Student: What surface does this nanobody cover? The target is an S1 motif domain-containing protein from Actinomycetes.

Target sequence: MSDLTPRRVRGTVTRHEPYGFYVDFGEKAEGVVVVTMVAQDSSESNPPFPAVGAVIDAVLLGYTEIGGEPRLSVRPQDFESLDE

Starting nanobody: QVQLQESGGGTVQPGGSLKLSCSAAPEIYSRAELMGWFRQAPGQEREFVAGIAMRNGNTYYADSVKGRFTISRDNAMNAVYLQMNSVKAEDTAVYYCAAVDKSGGNSGGGPFAYWGQGTQVTVSS

Modelled complex:
Amino acid sequence: MSDLTPRRVRGTVTRHEPYGFYVDFGEKAEGVVVVTMVAQDSSESNPPFPAVGAVIDAVLLGYTEIGGEPRLSVRPQDFESLDE
Amino acid sequence: QVQLQESGGGTVQPGGSLKLSCSAAPEIYSRAELMGWFRQAPGQEREFVAGIAMRNGNTYYADSVKGRFTISRDNAMNAVYLQMNSVKAEDTAVYYCAAVDKSGGNSGGGPFAYWGQGTQVTVSS
Repeated sequence: MSDLTPRRVRGTVTRHEPYGFYVDFGEKAEGVVVVTMVAQDSSESNPPFPAVGAVIDAVLLGYTEIGGEPRLSVRPQDFESLDE
Repeated sequence: QVQLQESGGGTVQPGGSLKLSCSAAPEIYSRAELMGWFRQAPGQEREFVAGIAMRNGNTYYADSVKGRFTISRDNAMNAVYLQMNSVKAEDTAVYYCAAVDKSGGNSGGGPFAYWGQGTQVTVSS
């Protein structure tokens, strides 16, 4: 039993920022995938984000303490951690 | 204590240059995944300016500043910098240093858990 147990969610990309992208996955607040939570490629300075409007899967890592905003990841290792 | 502190703000002529500094508390610097700069002009929403990923040094810029501003860091000084070149009137704003916490810690503004108090940059002739 965990108050911050990661889980898979599915949502729609709503907007891009240089530091990441936002996802509406049905909760009150949009979740954010920070650029460091996208699959790493050491040769890439601007990792490709899913298109605005795309439906994607992500891992809900938790919520920020003050704003309660969901933080998401699309890193493969975070998905793999769910299968364990 | 102060977690993030900006310095280097001031008045600069159009086309001129200015360098901003952000000094981070050691525990904040060591936990940051991404550090960067936002700015806010009167009557405007706060907007992202530039960021640097602490693990690999990758940099990210708003389209409005690409080619003019450069973000950098000094791990020995626990600091990040914003070199502002070819400044324009629209660059006038309060500039804030901010950090994304590795642990998903406290945030008062999206994924950025820590914020400085801001430093004013004024571009005027």

Tutor: It covers several strands and their adjoining loops. With each chain numbered sequentially, not by an antibody scheme, target Pro18, Tyr19, Val32, Val34 and Val35 form a hydrophobic patch under binder Phe38, Phe48, Tyr60, Val100, Pro111 and Phe112. Target Thr36, Glu69 and Arg71 offer polar contacts. Every structure, gain, loss and tie here is computed, not measured.

Student: Does alanine in place of Glu33, with tryptophan in place of Phe112, weaken the nanobody's hold?

Tutor: Yes, the predicted interaction weakens. In CDR1, Glu33 gives up a hydrogen bond to target Thr36 and a salt bridge to target Arg71. In CDR3, Trp112 still meets target Tyr19, but the pose shifts. The starting design remains our reference until a candidate beats it.

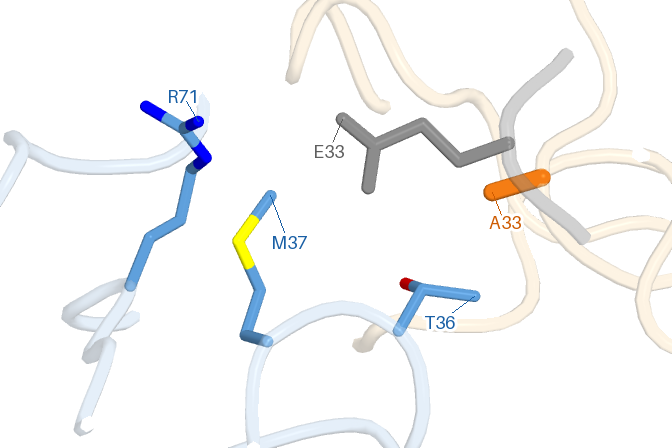
Alanine in place of Glu33 near target Thr36, Met37 and Arg71, with the old side chain gray, the new orange and the target blue. Here and below, any dashes link polar atoms that lie close in one sampled model; some don't hold up in repeat predictions, and the text doesn't count them.

Student: Before I order aspartate in place of Leu34 and serine in place of Asp101, do they hurt binding?

Tutor: Yes, predicted binding suffers badly, and no reliable pose emerges. Leu34 grazes target Tyr19, Val34 and Val35, where a charge may be unwelcome, while Asp101's backbone bonds to target Arg71. Either mutation could be responsible.

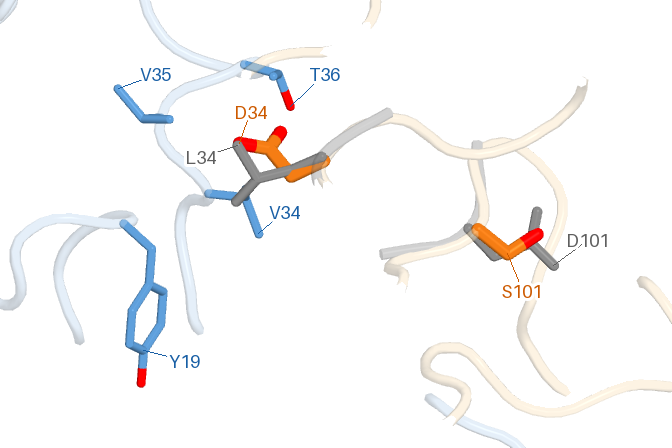
Aspartate in place of Leu34 and serine in place of Asp101, laid onto the reference pose beside target Tyr19, Val34 and Val35.

Student: Which direction does binding move with glycine in place of Ser103 and valine in place of Gly104?

Tutor: Upward, in the prediction. These CDR3 positions start with little contact. Val104 now lies against target residues Leu61 through Thr64 and Arg71, and both new residues hydrogen-bond to that arginine through their backbones. Valine probably covers unused surface, and glycine may help the loop bend. This candidate becomes the reference.

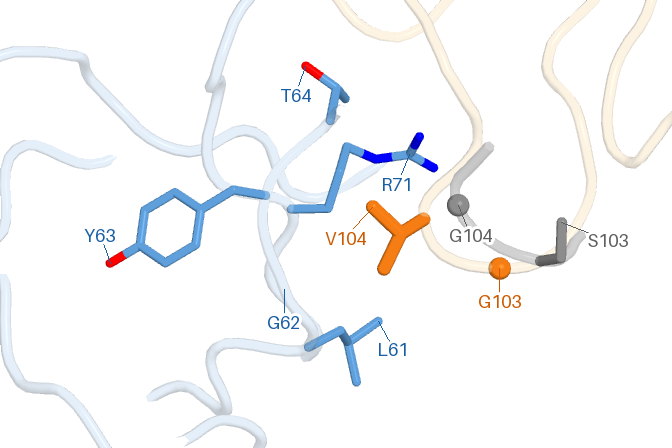
Glycine in place of Ser103 and valine in place of Gly104, with target Leu61 through Thr64 and Arg71.

Student: Would leucines in place of Asn58 and Ser107 be a gain or a loss?

Tutor: A large predicted loss. Position 58, in CDR2, only skims the target either way. Leu107 loses serine's backbone hydrogen bonds to target Thr64 and Gly67, and Val104 slips off target Tyr63 and Thr64, suggesting a disturbed CDR3.

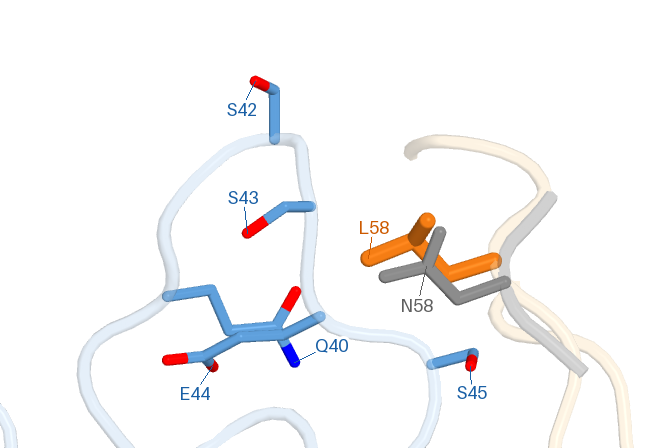
Leucine in place of Asn58, near target Gln40 and Ser42 through Ser45.

Student: With leucine in place of Val104 and aspartate in place of Asn106, is binding tighter than the reference's?

Tutor: Yes, it is predicted to be tighter. Leu104 keeps valine's packing against target Gly62, Tyr63 and Arg71, and its backbone now bonds to target Glu65. Asp106 retains asparagine's hydrogen bonds to the target backbone at Glu65 and Ile66, adding others to Gly67 and Thr64. A carboxylate suits a loop's backbone amides, though neither mutation can take sole credit. Both enter the reference, despite Ser107 losing its bonds.

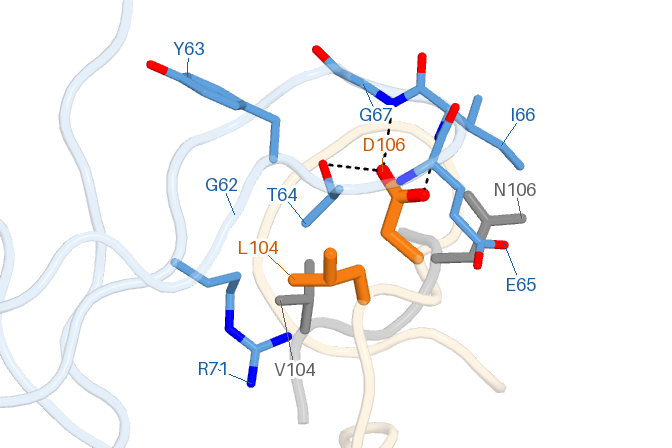
Leucine in place of Val104 and aspartate in place of Asn106, with target Gly62 through Gly67 and Arg71.

Student: Can I order tyrosine in place of Leu104 and methionine in place of Phe112 without losing binding?

Tutor: No, binding is expected to drop sharply. The pose shifts, Tyr104 trades leucine's contacts for target Leu61, and Met112 leaves target Tyr19. Asp106 also loses target Thr64. The tyrosine ring may be too bulky for leucine's niche.

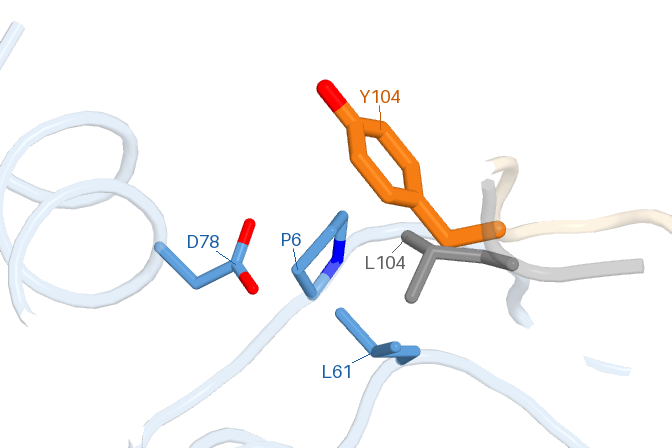
Tyrosine in place of Leu104 near target Leu61, with the reference laid onto the new pose.

Student: Does arginine in place of Asn58, with serine in place of Thr59, weaken the interaction?

Tutor: No, the modelled interaction is essentially unaffected. Unlike asparagine, Arg58 rests against target Gln40 and Ser42 and bonds to the target backbone at Ser42 and Glu44, while position 59 stays peripheral. The extra contacts bring no evident benefit, so the reference stands.

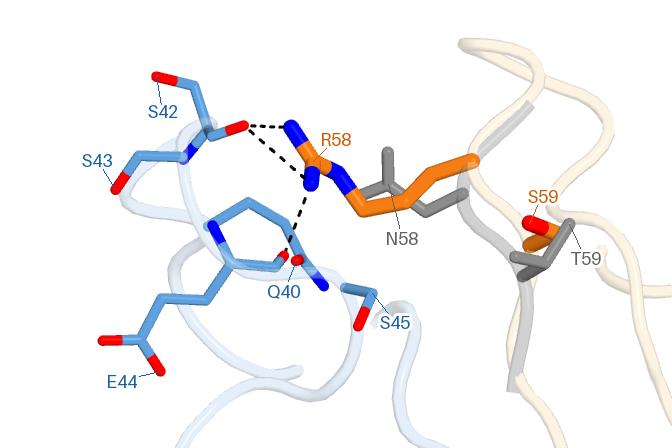
Arginine in place of Asn58 and serine in place of Thr59, near target Gln40, Ser42 and Glu44.

Student: Before arginine in place of Leu34 and tyrosine in place of Phe112 go on the order sheet, do they hurt binding?

Tutor: Yes, computed binding suffers severely, with no dependable pose. Both original residues face target Tyr19, and an added charge or hydroxyl may suit that hydrophobic patch poorly.

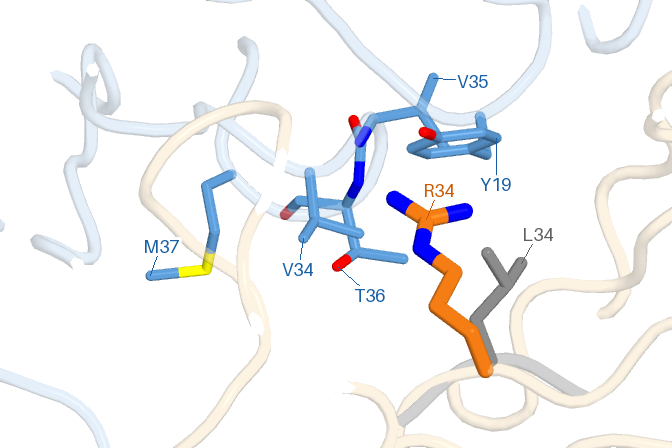
Arginine in place of Leu34, laid onto the reference pose beside target Tyr19, Val34 and Val35.

Student: Which way does binding move with tyrosine in place of Leu34 and proline in place of Arg55?

Tutor: Downward, as modelled. Tyr34 meets target Tyr19 and Val35 more fully than leucine, and Pro55 touches target Thr36 while removing a like charge near target Arg75. That looks favorable, but framework Phe48 loses target Tyr19, perhaps crowded out.

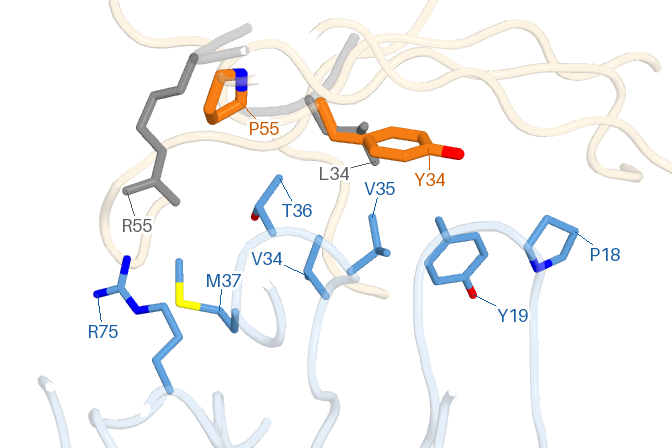
Tyrosine in place of Leu34 and proline in place of Arg55, with target Tyr19, Val35, Thr36 and Arg75.

Student: Would glutamine in place of Leu34 and histidine in place of Asp106 be a gain or a loss?

Tutor: A heavy predicted loss, with the pose left uncertain. Histidine probably cannot reproduce aspartate's hydrogen bonds to target Thr64 through Gly67, and glutamine brings polarity to the hydrophobic patch.

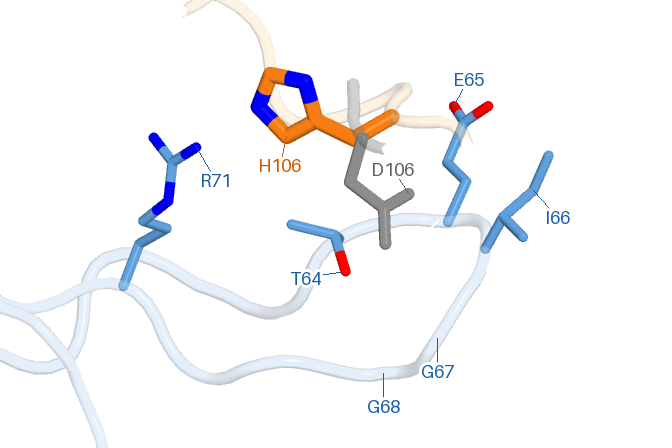
Histidine in place of Asp106, with target Thr64 through Gly68.

Student: Does the candidate with glutamine in place of Glu33 and proline in place of Phe112 bind more tightly?

Tutor: No, predicted binding is far weaker, and no trustworthy pose forms. Glutamine could in principle still bond to target Thr36, whereas proline removes the aromatic partner of target Tyr19 and constrains the backbone. Their effects cannot be separated.

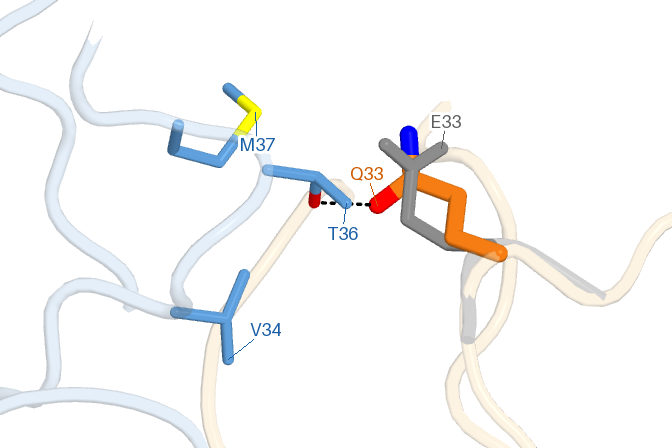
Glutamine in place of Glu33, near target Val34, Thr36 and Met37.

Student: Can I safely order glycine in place of Leu104 and arginine in place of Gly108?

Tutor: No, expected binding falls steeply. Gly104 has no side chain to cover target Gly62, Tyr63 and Arg71, and Asp106 lets go of target Thr64. Arg108 loses even glycine's light contact with the target.

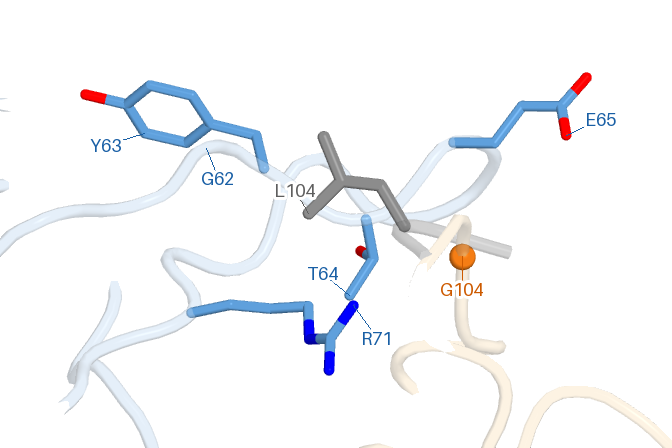
Glycine in place of Leu104, with target Gly62 through Glu65 and Arg71.

Student: Do arginines in place of Asn56 and Leu104 weaken the interaction?

Tutor: Yes, greatly, in the prediction. Position 56 stays marginal, but Arg104 finds no lasting contact, perhaps repelled by target Arg71. Asp106 loses its bonds to target Thr64 and Gly67, and a regained salt bridge from Glu33 to target Arg71 does not compensate.

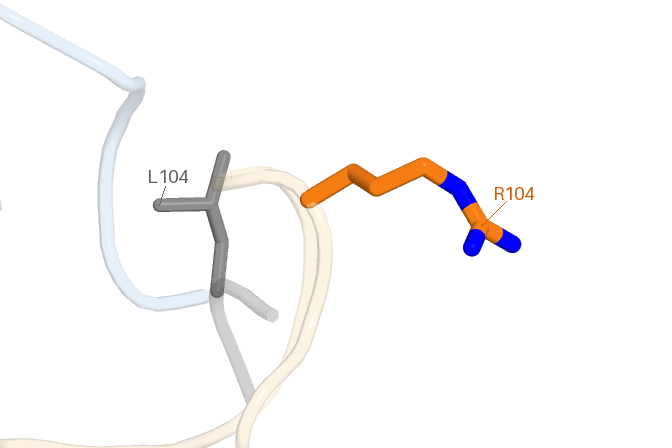
Arginine in place of Leu104, with the reference laid onto the new pose and no target residue close enough to draw.

Student: Before I order aspartate in place of Glu33 and leucine in place of Ala53, would binding suffer?

Tutor: Yes, predicted binding suffers greatly. Asp33 keeps glutamate's contacts with target Thr36, and Leu53 leans on that threonine, which alanine only brushes. Pro111 loses target Val34, but the contacts hardly explain so large a drop.

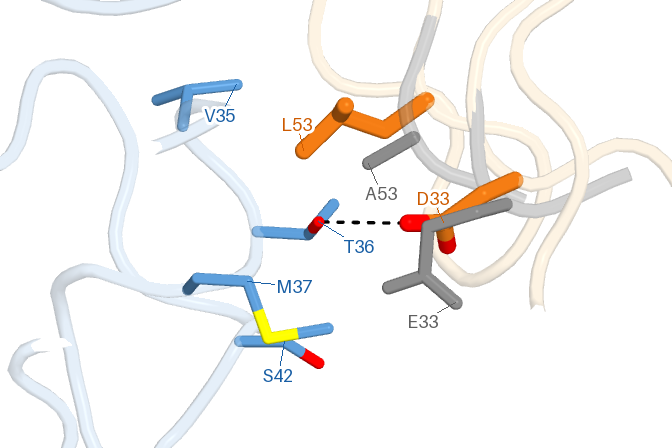
Aspartate in place of Glu33 and leucine in place of Ala53, near target Val35 through Met37.

Student: Where does binding go with aspartate in place of Ser107 and serine in place of Gly108?

Tutor: Downward, as computed. Asp107 gains hydrogen bonds to target Thr64 and Gly67, but Ser108 makes no stable contact. The backbone bonds from Leu104 to target Glu65 and from Gly110 to target Glu69 disappear, apparently a poor trade.

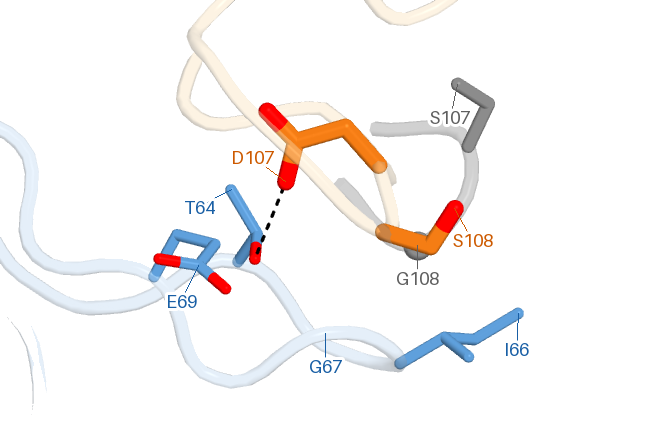
Aspartate in place of Ser107 and serine in place of Gly108, with target Thr64, Ile66, Gly67 and Glu69.

Student: Is tyrosine in place of Leu34 a gain or a loss alongside isoleucine in place of Arg55?

Tutor: A large predicted loss. Tyr34 again settles against target Tyr19 and Val35, and Ile55 removes the charge near target Arg75 without engaging anything. The contacts leave this loss unexplained.

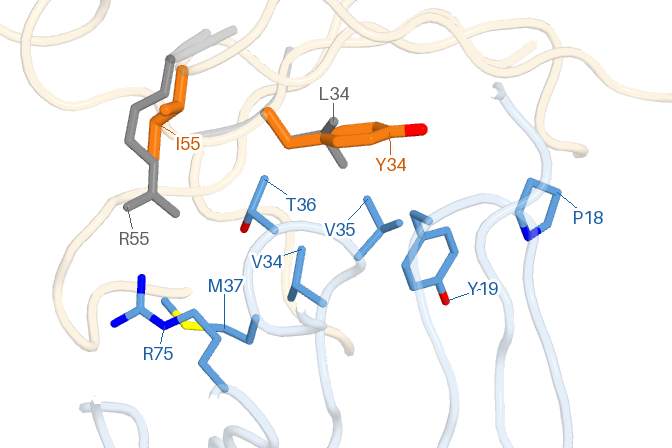
Tyrosine in place of Leu34 and isoleucine in place of Arg55, with target Tyr19, Val35 and Arg75.

Student: Is binding tighter with isoleucine in place of Thr59 and asparagine in place of Gly110?

Tutor: No, modelled binding is much weaker. Position 59 remains at the fringe, while Asn110 loses glycine's backbone bond to target Glu69 and merely grazes target Tyr19 and Tyr22. That bond may need a backbone shape that favors glycine.

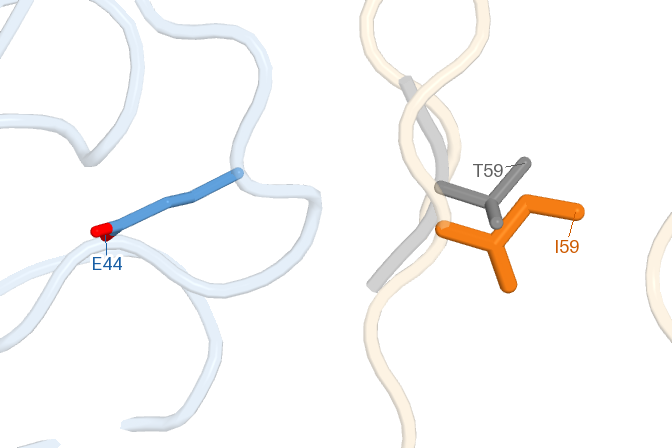
Isoleucine in place of Thr59, near target Glu44.

Student: Can I order phenylalanine in place of Tyr60 and aspartate in place of Gly110 without worry?

Tutor: No, binding is predicted to drop a long way. Phe60 keeps target Val35 and adds target Asn46, but Asp110 loses the bond to target Glu69, and Asp106 loses its bonds to target Glu65 and Ile66. Again, a side chain at 110 may distort CDR3.

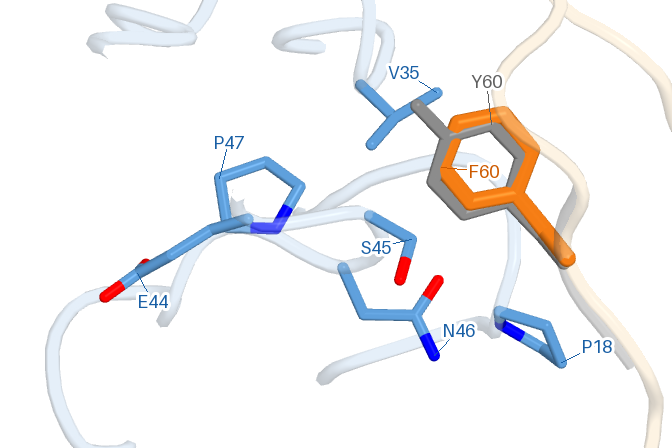
Phenylalanine in place of Tyr60, near target Pro18, Val35 and Asn46.

Student: Does valine in place of Leu104, with aspartate in place of Gly110, weaken the interaction?

Tutor: Yes, the computed interaction weakens drastically, with no convincing pose. Valine serves at 104 in an earlier reference, so suspicion falls on replacing Gly110, the partner of target Glu69, though that mutation is never tried alone.

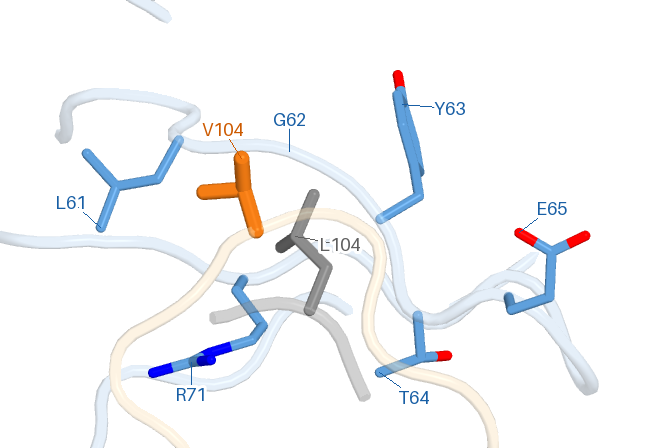
Valine in place of Leu104, with target Leu61 through Glu65 and Arg71.

Student: Which design comes out best overall?

Tutor: The reference carrying Gly103, Leu104 and Asp106. It is predicted to bind far better than the start, with moderate confidence in the modelled interface.

Final nanobody: QVQLQESGGGTVQPGGSLKLSCSAAPEIYSRAELMGWFRQAPGQEREFVAGIAMRNGNTYYADSVKGRFTISRDNAMNAVYLQMNSVKAEDTAVYYCAAVDKGLGDSGGGPFAYWGQGTQVTVSS

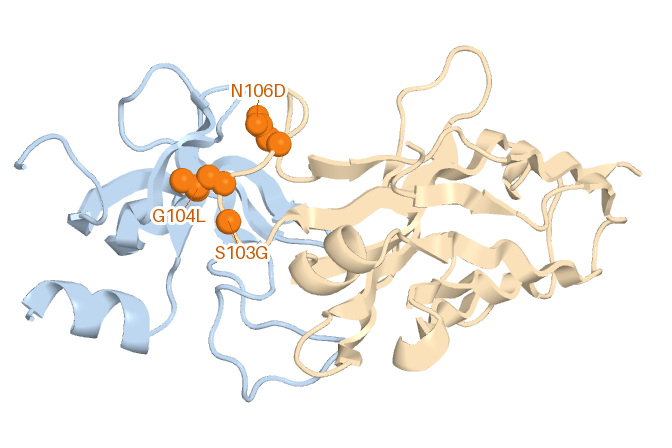
The final complex, with the target pale blue, the binder pale orange and side chains that differ from the start as orange spheres.

Student: So what does this target want from a binder?

Tutor: The predictions favor a CDR3 fitted along target Gly62 through Arg71. That means glycine at 103, a medium aliphatic side chain at 104, aspartate at 106 to accept hydrogen bonds from the target loop, and glycine at 110 beside target Glu69. They also favor keeping binder Leu34, Phe48, Tyr60, Pro111 and Phe112 around the hydrophobic patch, and Glu33 against target Thr36.

They disfavor candidates with glycine, tyrosine or arginine at 104, asparagine or aspartate at 110, or any of the replacements tried at 33, 34 and 112. Since the mutations come in pairs, these preferences are inferences. Extra contacts at the rim bring no predicted gain, so preserving the central packing and hydrogen bonds comes first.